Fitting a nanobody to a thioesterase-like protein from Marinitoga

A methionine on a target loop lay at the centre of this site, flanked by two glutamates and touched by all three of the nanobody's binding loops (CDRs). The target was a fluoroacetyl-CoA-specific thioesterase-like domain-containing protein from Marinitoga. Every structure and binding outcome here came from prediction, not measurement.

The target: MMEVSWGKVKELEGKEFNYSFNVNDEGFLWSEKEDYKNFNLLSTTALLEELFRASTELLEPYIPNHVAVVSSARINHIAPTPYGFKVFMKIKVIYVKENKIKFFAEVYDEMEKIAEAEFKKVIVNRIALKRRTNEKSSKII

The starting nanobody: QVQLVESGGGMVQPGGSLRLSCAASGFTIDHSAMSWVRRAPGKGPEWVSTIRPFSVKIDYADSVKGRFTISRDNAKNTLYLQMNSLKPEDTALYYCAKYEGSWDDAYYYWGQGTQVTVSS

Co-folded model of the target and the binder:
Amino acid sequence: MMEVSWGKVKELEGKEFNYSFNVNDEGFLWSEKEDYKNFNLLSTTALLEELFRASTELLEPYIPNHVAVVSSARINHIAPTPYGFKVFMKIKVIYVKENKIKFFAEVYDEMEKIAEAEFKKVIVNRIALKRRTNEKSSKII
Amino acid sequence: QVQLVESGGGMVQPGGSLRLSCAASGFTIDHSAMSWVRRAPGKGPEWVSTIRPFSVKIDYADSVKGRFTISRDNAKNTLYLQMNSLKPEDTALYYCAKYEGSWDDAYYYWGQGTQVTVSS
Repeated sequence: MMEVSWGKVKELEGKEFNYSFNVNDEGFLWSEKEDYKNFNLLSTTALLEELFRASTELLEPYIPNHVAVVSSARINHIAPTPYGFKVFMKIKVIYVKENKIKFFAEVYDEMEKIAEAEFKKVIVNRIALKRRTNEKSSKII
Repeated sequence: QVQLVESGGGMVQPGGSLRLSCAASGFTIDHSAMSWVRRAPGKGPEWVSTIRPFSVKIDYADSVKGRFTISRDNAKNTLYLQMNSLKPEDTALYYCAKYEGSWDDAYYYWGQGTQVTVSS
């Protein structure tokens, strides 16, 4: 069984990583109501999901049998991004403390900075997480 | 604070070349759409060229295509406009401009401009 490479996770502290995606699918669009899709704008929730996905891809090689769950998130979504634009995410690992990681991200589209975000992840064992959730879903009912 | 300082203008004869510079401070030049805009005597502003963040796209006005090249040096945080095959109609005050936007408004920060004069 491969173990978490805690030393390598710690070495991420202070480093910056670049990710991008294209707003090329209706799943990215602002749709709190159906007719909001007509604005053709990147949703804040899709942007957050892409940030979290990027951080998952960053950590995955170092945390076998574990997952990093989001424990907090804050975003300032500053400007609109149209459908068809490319989005650039610069993600910095602010600190690594035990199994907790804080990220800061600056996000740009093809014209300008569009967001800043902070989020924290907690690295937990897959089996323990699954067991914990099964216990809550328990069983008596 | 955003500041833009243009330089490199001057007098040249038709067919000559100049390279304009725009030194930027208060932001990272590669993270914003940057433009060159010119104003000829007695005329309104004329857009010349734009380079988008991370050089994802570069556009030119038809009047300068093939003669002018926009670029930037991220290490020096400086925007450039290489102007070749200059014509008298290129005579103008040249400004660099930084795009700035919000949810419902957009505007540009401007430098002071640098004068280009093309004459015999």

Residues are numbered sequentially along each chain, not by an antibody scheme, and all replacements were in the nanobody.

The first design combined His31Phe, Val56Ala and Tyr99Trp. In CDR1, His31 had touched target Lys90 and hydrogen-bonded to Tyr108. Val56 in CDR2 had met target Phe88 and Glu110, and Tyr99 in CDR3 target Met111 and Glu112. With these replacements, predicted binding was far weaker than at the start. The complex could not be modelled reliably, though phenylalanine's inability to make histidine's hydrogen bond may have contributed.

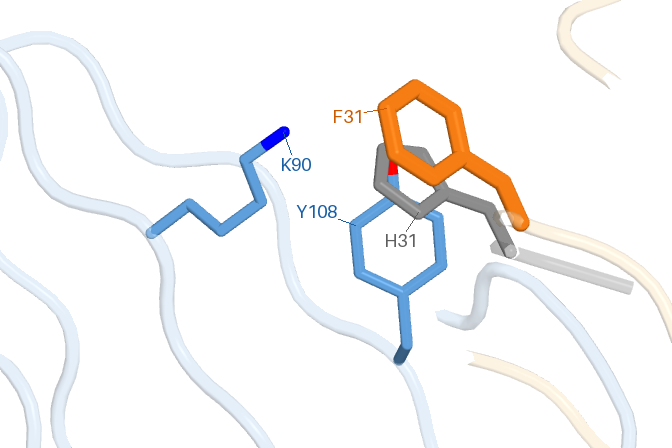
His31Phe beside target Lys90 and Tyr108, with the old side chain gray, the new one orange and target residues blue. Dashes in these pictures mark polar contacts in a single prediction; the description keeps to bonds found in a majority of the models.

Trp103Phe changed a CDR3 residue that lay along target His77, Ile78, Ala79 and Pro80, hydrogen-bonding to the backbone of the first two. The replacement was roughly neutral for predicted affinity and was not kept. Phenylalanine lost the hydrogen bonds but covered the same four residues, suggesting that packing mattered more here.

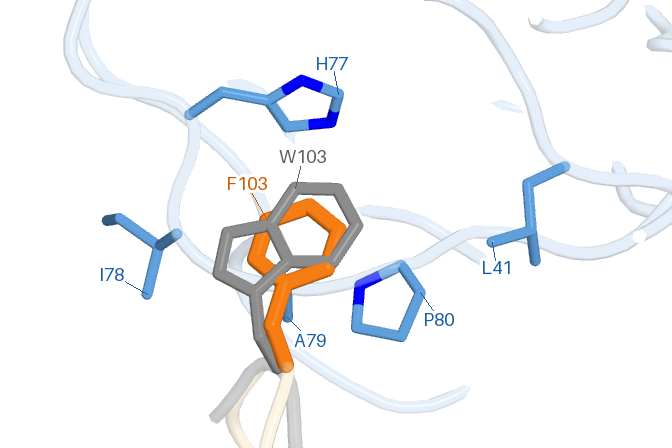
Trp103Phe with target Leu41 and His77 through Pro80.

Next came Val56Ala, Tyr99Arg and Ser102Arg. Val56 had rested on target Phe88 and Glu110 and Tyr99 on Met111 and Glu112, while Ser102 in CDR3 only grazed target Ile78 through Pro80. In a word, the prediction was worse than for the start. No dependable model emerged, and lost packing or crowding by the arginines were both plausible causes.

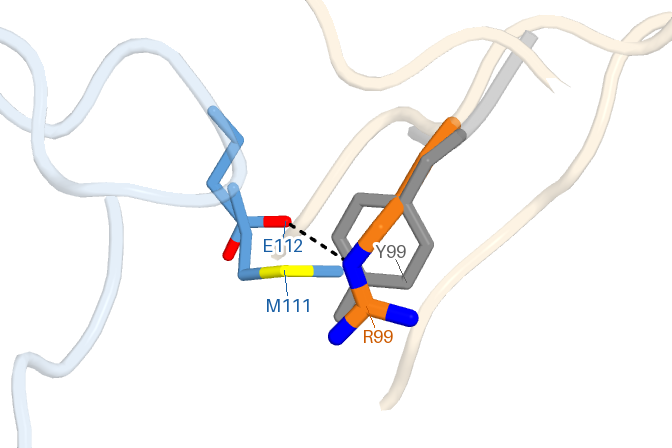
Tyr99Arg with target Met111 and Glu112.

Consider Ala33Tyr, Val56His and Tyr99Arg, which changed the same valine and tyrosine along with a CDR1 alanine that sat against target Met111, bonded backbone to backbone. Together they worsened computed binding relative to the start. Tyrosine may have been too large for the alanine's place, but there was no trustworthy structure to check.

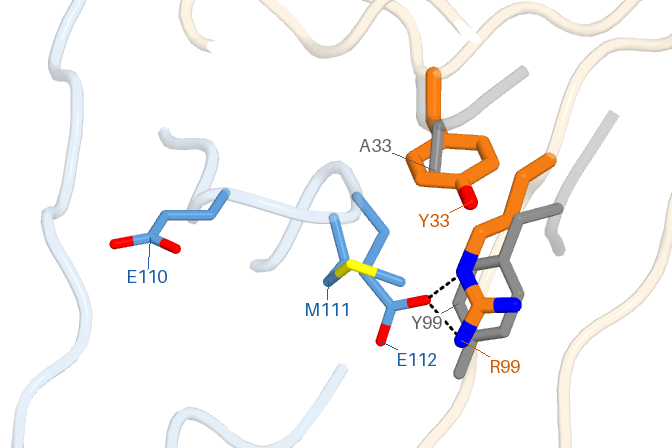
Ala33Tyr and Tyr99Arg with target Glu110, Met111 and Glu112.

Another design paired Arg52Tyr with Ser102Asn. Arg52 in CDR2 had formed a salt bridge with target Glu110 and leaned on Met111, whereas Ser102 made little contact. With both in place, predicted binding was weaker than for the start. The nanobody's placement was uncertain, and the two effects could not be separated.

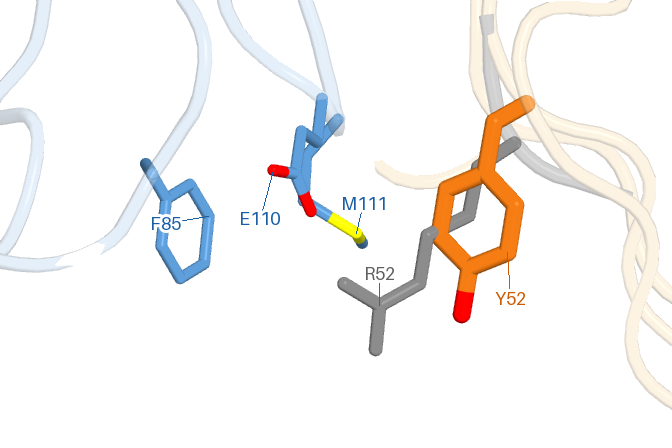
Arg52Tyr with target Phe85, Glu110 and Met111.

Pro53Gln replaced a CDR2 proline nestled against target Glu110 and Met111. It sharply reduced predicted affinity compared with the start and left no reliable model. A long, polar side chain probably did not fit so close to the target loop.

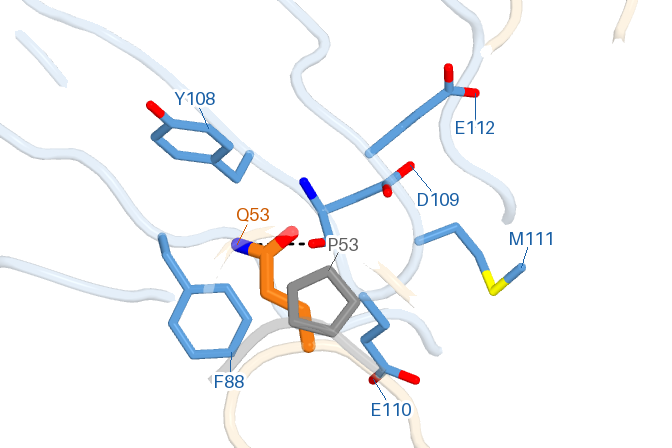
Pro53Gln with target Phe88 and Tyr108 through Glu112.

Trp103Ile exchanged the rings covering target His77 through Pro80 for a branched side chain. The computed verdict against the start was far worse, with no convincing bound arrangement. Since phenylalanine had been tolerated, this patch seemed to need a broad aromatic face, which isoleucine lacks despite being hydrophobic.

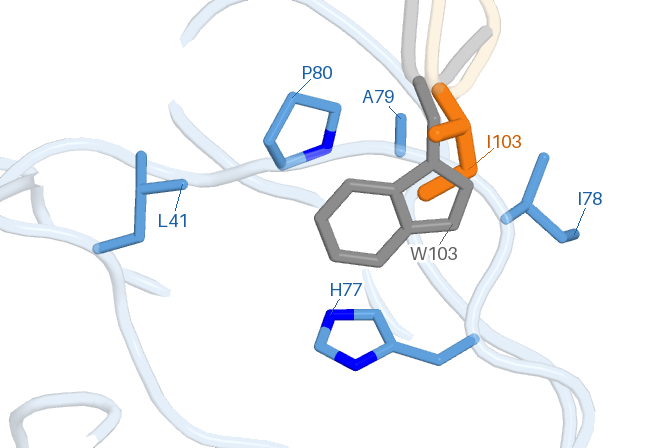
Trp103Ile with target Leu41 and His77 through Pro80.

Take Glu100Gln and Gly101Ser in CDR3, where Glu100 had brushed target Glu112 and Gly101 had hydrogen-bonded to it through the backbone. The pair improved predicted binding and was carried forward as the best design so far. Ser101 kept the backbone bond and added one from its side chain, while Gln100 stayed peripheral and Trp103 lost contact with target Ile78. The extra bond may have helped, as may removing a negative charge near the target's glutamate.

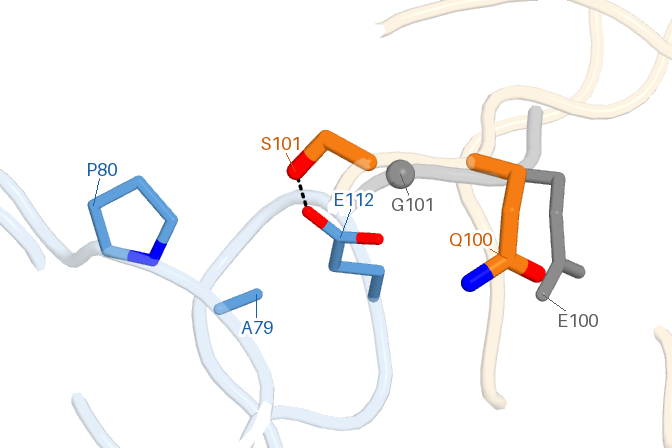
Gly101Ser and Glu100Gln with target Ala79, Pro80 and Glu112.

On that background came His31Asn, Ala33Val and Tyr99Phe. His31 had bonded to target Tyr108, Ala33 to the Met111 backbone, and Tyr99 had lain against Met111 and Glu112. With these in place, modelled binding was far weaker than for the best design so far. No reliable structure showed why, though valine's branches might have crowded the backbone bond.

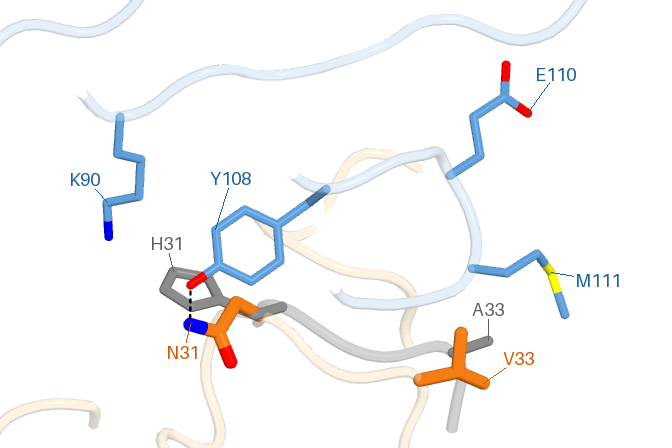
His31Asn and Ala33Val with target Lys90, Tyr108, Glu110 and Met111.

Ser32Gln, Pro53Ala and Val56Leu were tried together. Ser32 in CDR1 had scarcely reached target Met111, Pro53 had pressed on Glu110 and Met111, and Val56 at this stage touched only Phe88. The replacements enhanced predicted affinity, making this the best design so far. Gln32 hydrogen-bonded to the backbone of target Met111, Ala53 made a backbone-to-backbone bond with Glu110, and Leu56 met Phe88 and Glu110. Unlike proline, alanine has a backbone NH to donate, and it lacks the bulk of the glutamine tried there earlier. Either new bond could have contributed.

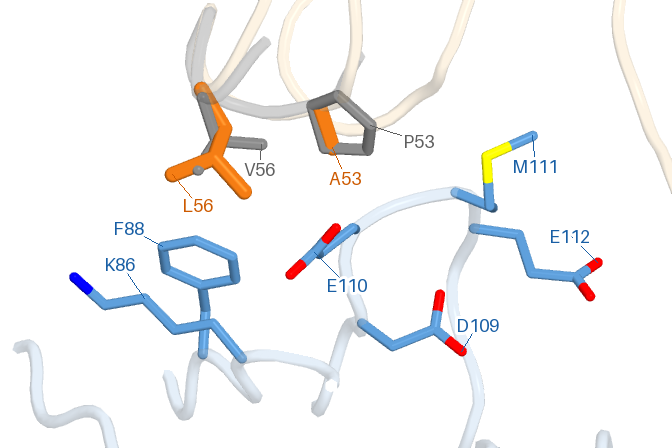
Pro53Ala and Val56Leu with target Lys86, Phe88 and Asp109 through Glu112.

Leu56Val put valine back where leucine touched target Phe88 and Glu110. In a word, the prediction was better, and this became the best design so far. Valine reached the same two residues, and the nanobody's Arg52 gained contact with target Met111. The shorter side chain may have let CDR2 settle more snugly, and the previous gain had probably come despite the leucine.

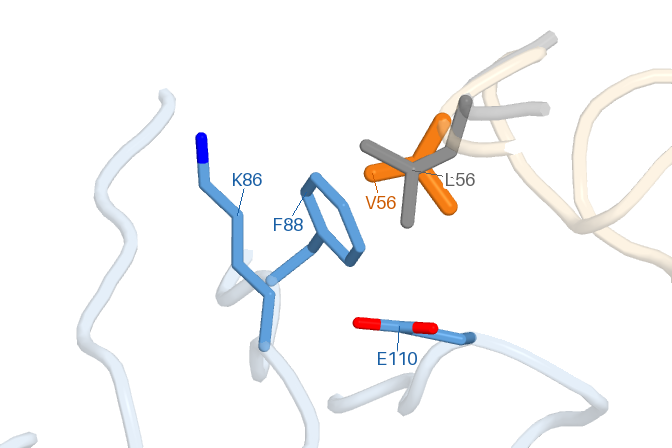
Leu56Val with target Lys86, Phe88 and Glu110.

Consider Ala33Pro with Tyr99Arg, changing the alanine bonded to target Met111 and the tyrosine against Met111 and Glu112. Predicted binding fell far below the best design so far, and no credible complex emerged. Proline cannot donate a backbone hydrogen bond, which offered one explanation, but losing the tyrosine could also have mattered.

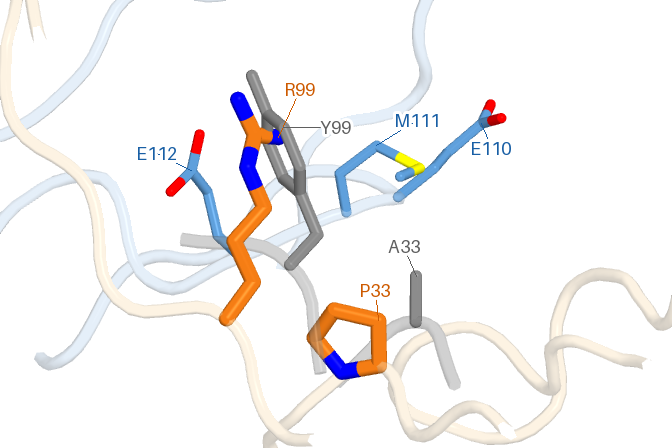
Ala33Pro and Tyr99Arg with target Glu110, Met111 and Glu112.

Gln32Trp removed the glutamine that bonded to the backbone of target Met111. With tryptophan in place, predicted binding was about the same as for the best design so far, so glutamine stayed. The rings lay against target Glu112 and Lys113, perhaps making up for the lost bond.

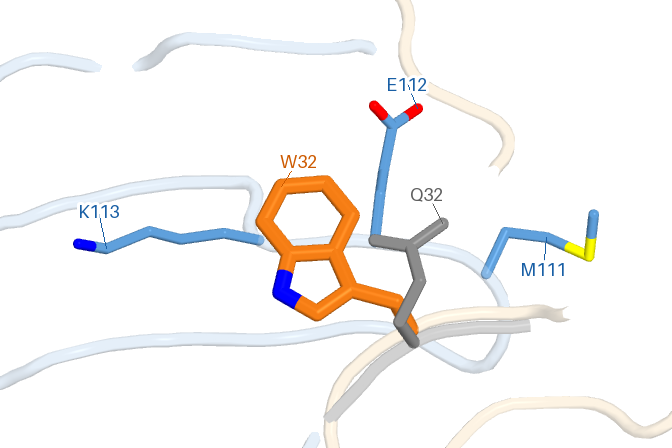
Gln32Trp with target Met111, Glu112 and Lys113.

Arg52Tyr, now alone, replaced the arginine that touched target Met111 and paired with Glu110. It was about neutral for computed affinity and was not kept. Tyrosine contacted both residues without a salt bridge, so the charge seemed dispensable. That cast suspicion on Ser102Asn in the earlier pairing, although the background had also changed.

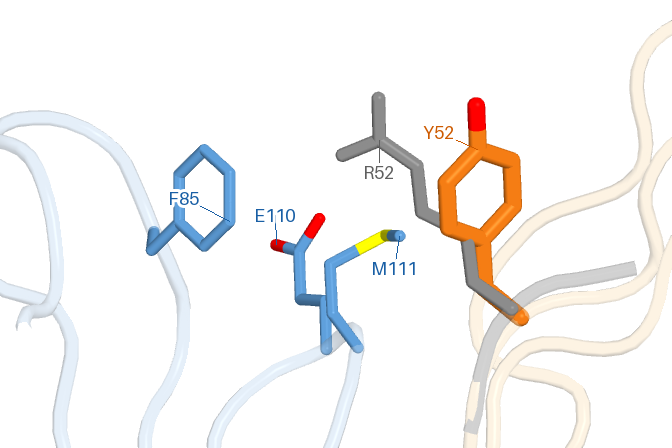
Arg52Tyr with target Phe85, Glu110 and Met111.

Gln32Arg, Arg52Trp and Ser101Ile replaced side chains making polar links to target Met111, Glu110 and Glu112, respectively. Against the best design so far, the prediction came out worse. Arg32 touched target Glu112, Trp52 covered Glu110 and Met111, and Ile101 met Met111 while keeping its backbone bond. Elsewhere, the nanobody's Lys57 gained a salt bridge to target Glu110 and Trp103 regained Ile78, but His31 lost target Lys90 and Tyr99 lost Glu112. The new contacts apparently did not repay the combined losses.

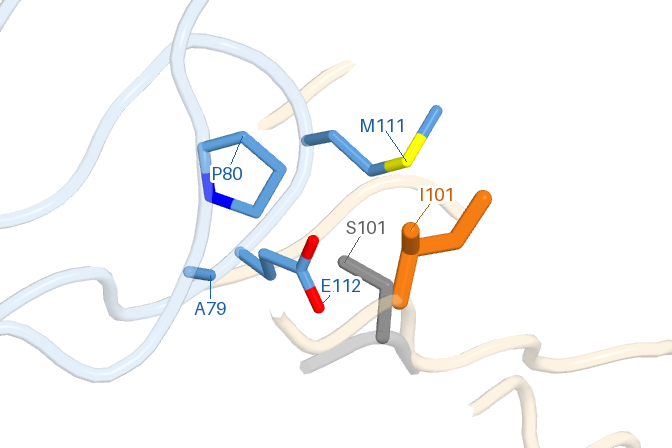
Ser101Ile with target Ala79, Pro80, Met111 and Glu112.

The best design overall carried Ser32Gln, Pro53Ala, Glu100Gln and Gly101Ser, with valine restored at position 56. It was predicted to bind far better than the start, with a confidently modelled interface.

Its sequence: QVQLVESGGGMVQPGGSLRLSCAASGFTIDHQAMSWVRRAPGKGPEWVSTIRAFSVKIDYADSVKGRFTISRDNAKNTLYLQMNSLKPEDTALYYCAKYQSSWDDAYYYWGQGTQVTVSS

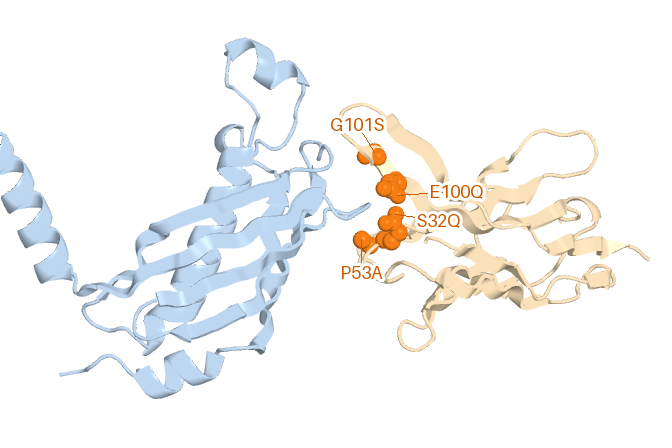
The final complex, with the target pale blue, the nanobody pale orange and side chains that differ from the start as orange spheres.

The predictions favored a binder that surrounded the target's Glu110, Met111 and Glu112 with hydrogen bonds. On the nanobody, that meant alanines at 33 and 53 for close backbone pairing, and serine at 101 beside an uncharged Gln100. Position 32 accepted glutamine or tryptophan, and 52 arginine or tyrosine. His31 and Phe54 covered the target strands bearing Phe88, Lys90 and Tyr108, with valine preferred to leucine at 56, while the patch from target His77 to Pro80 favored an aromatic at 103.

The predictions argued against glutamine at 53 and isoleucine at 103. Every design that altered the nanobody's His31, Ala33, Tyr99 or Ser102 also fared worse, so these looked safest left alone, although none was tested by itself.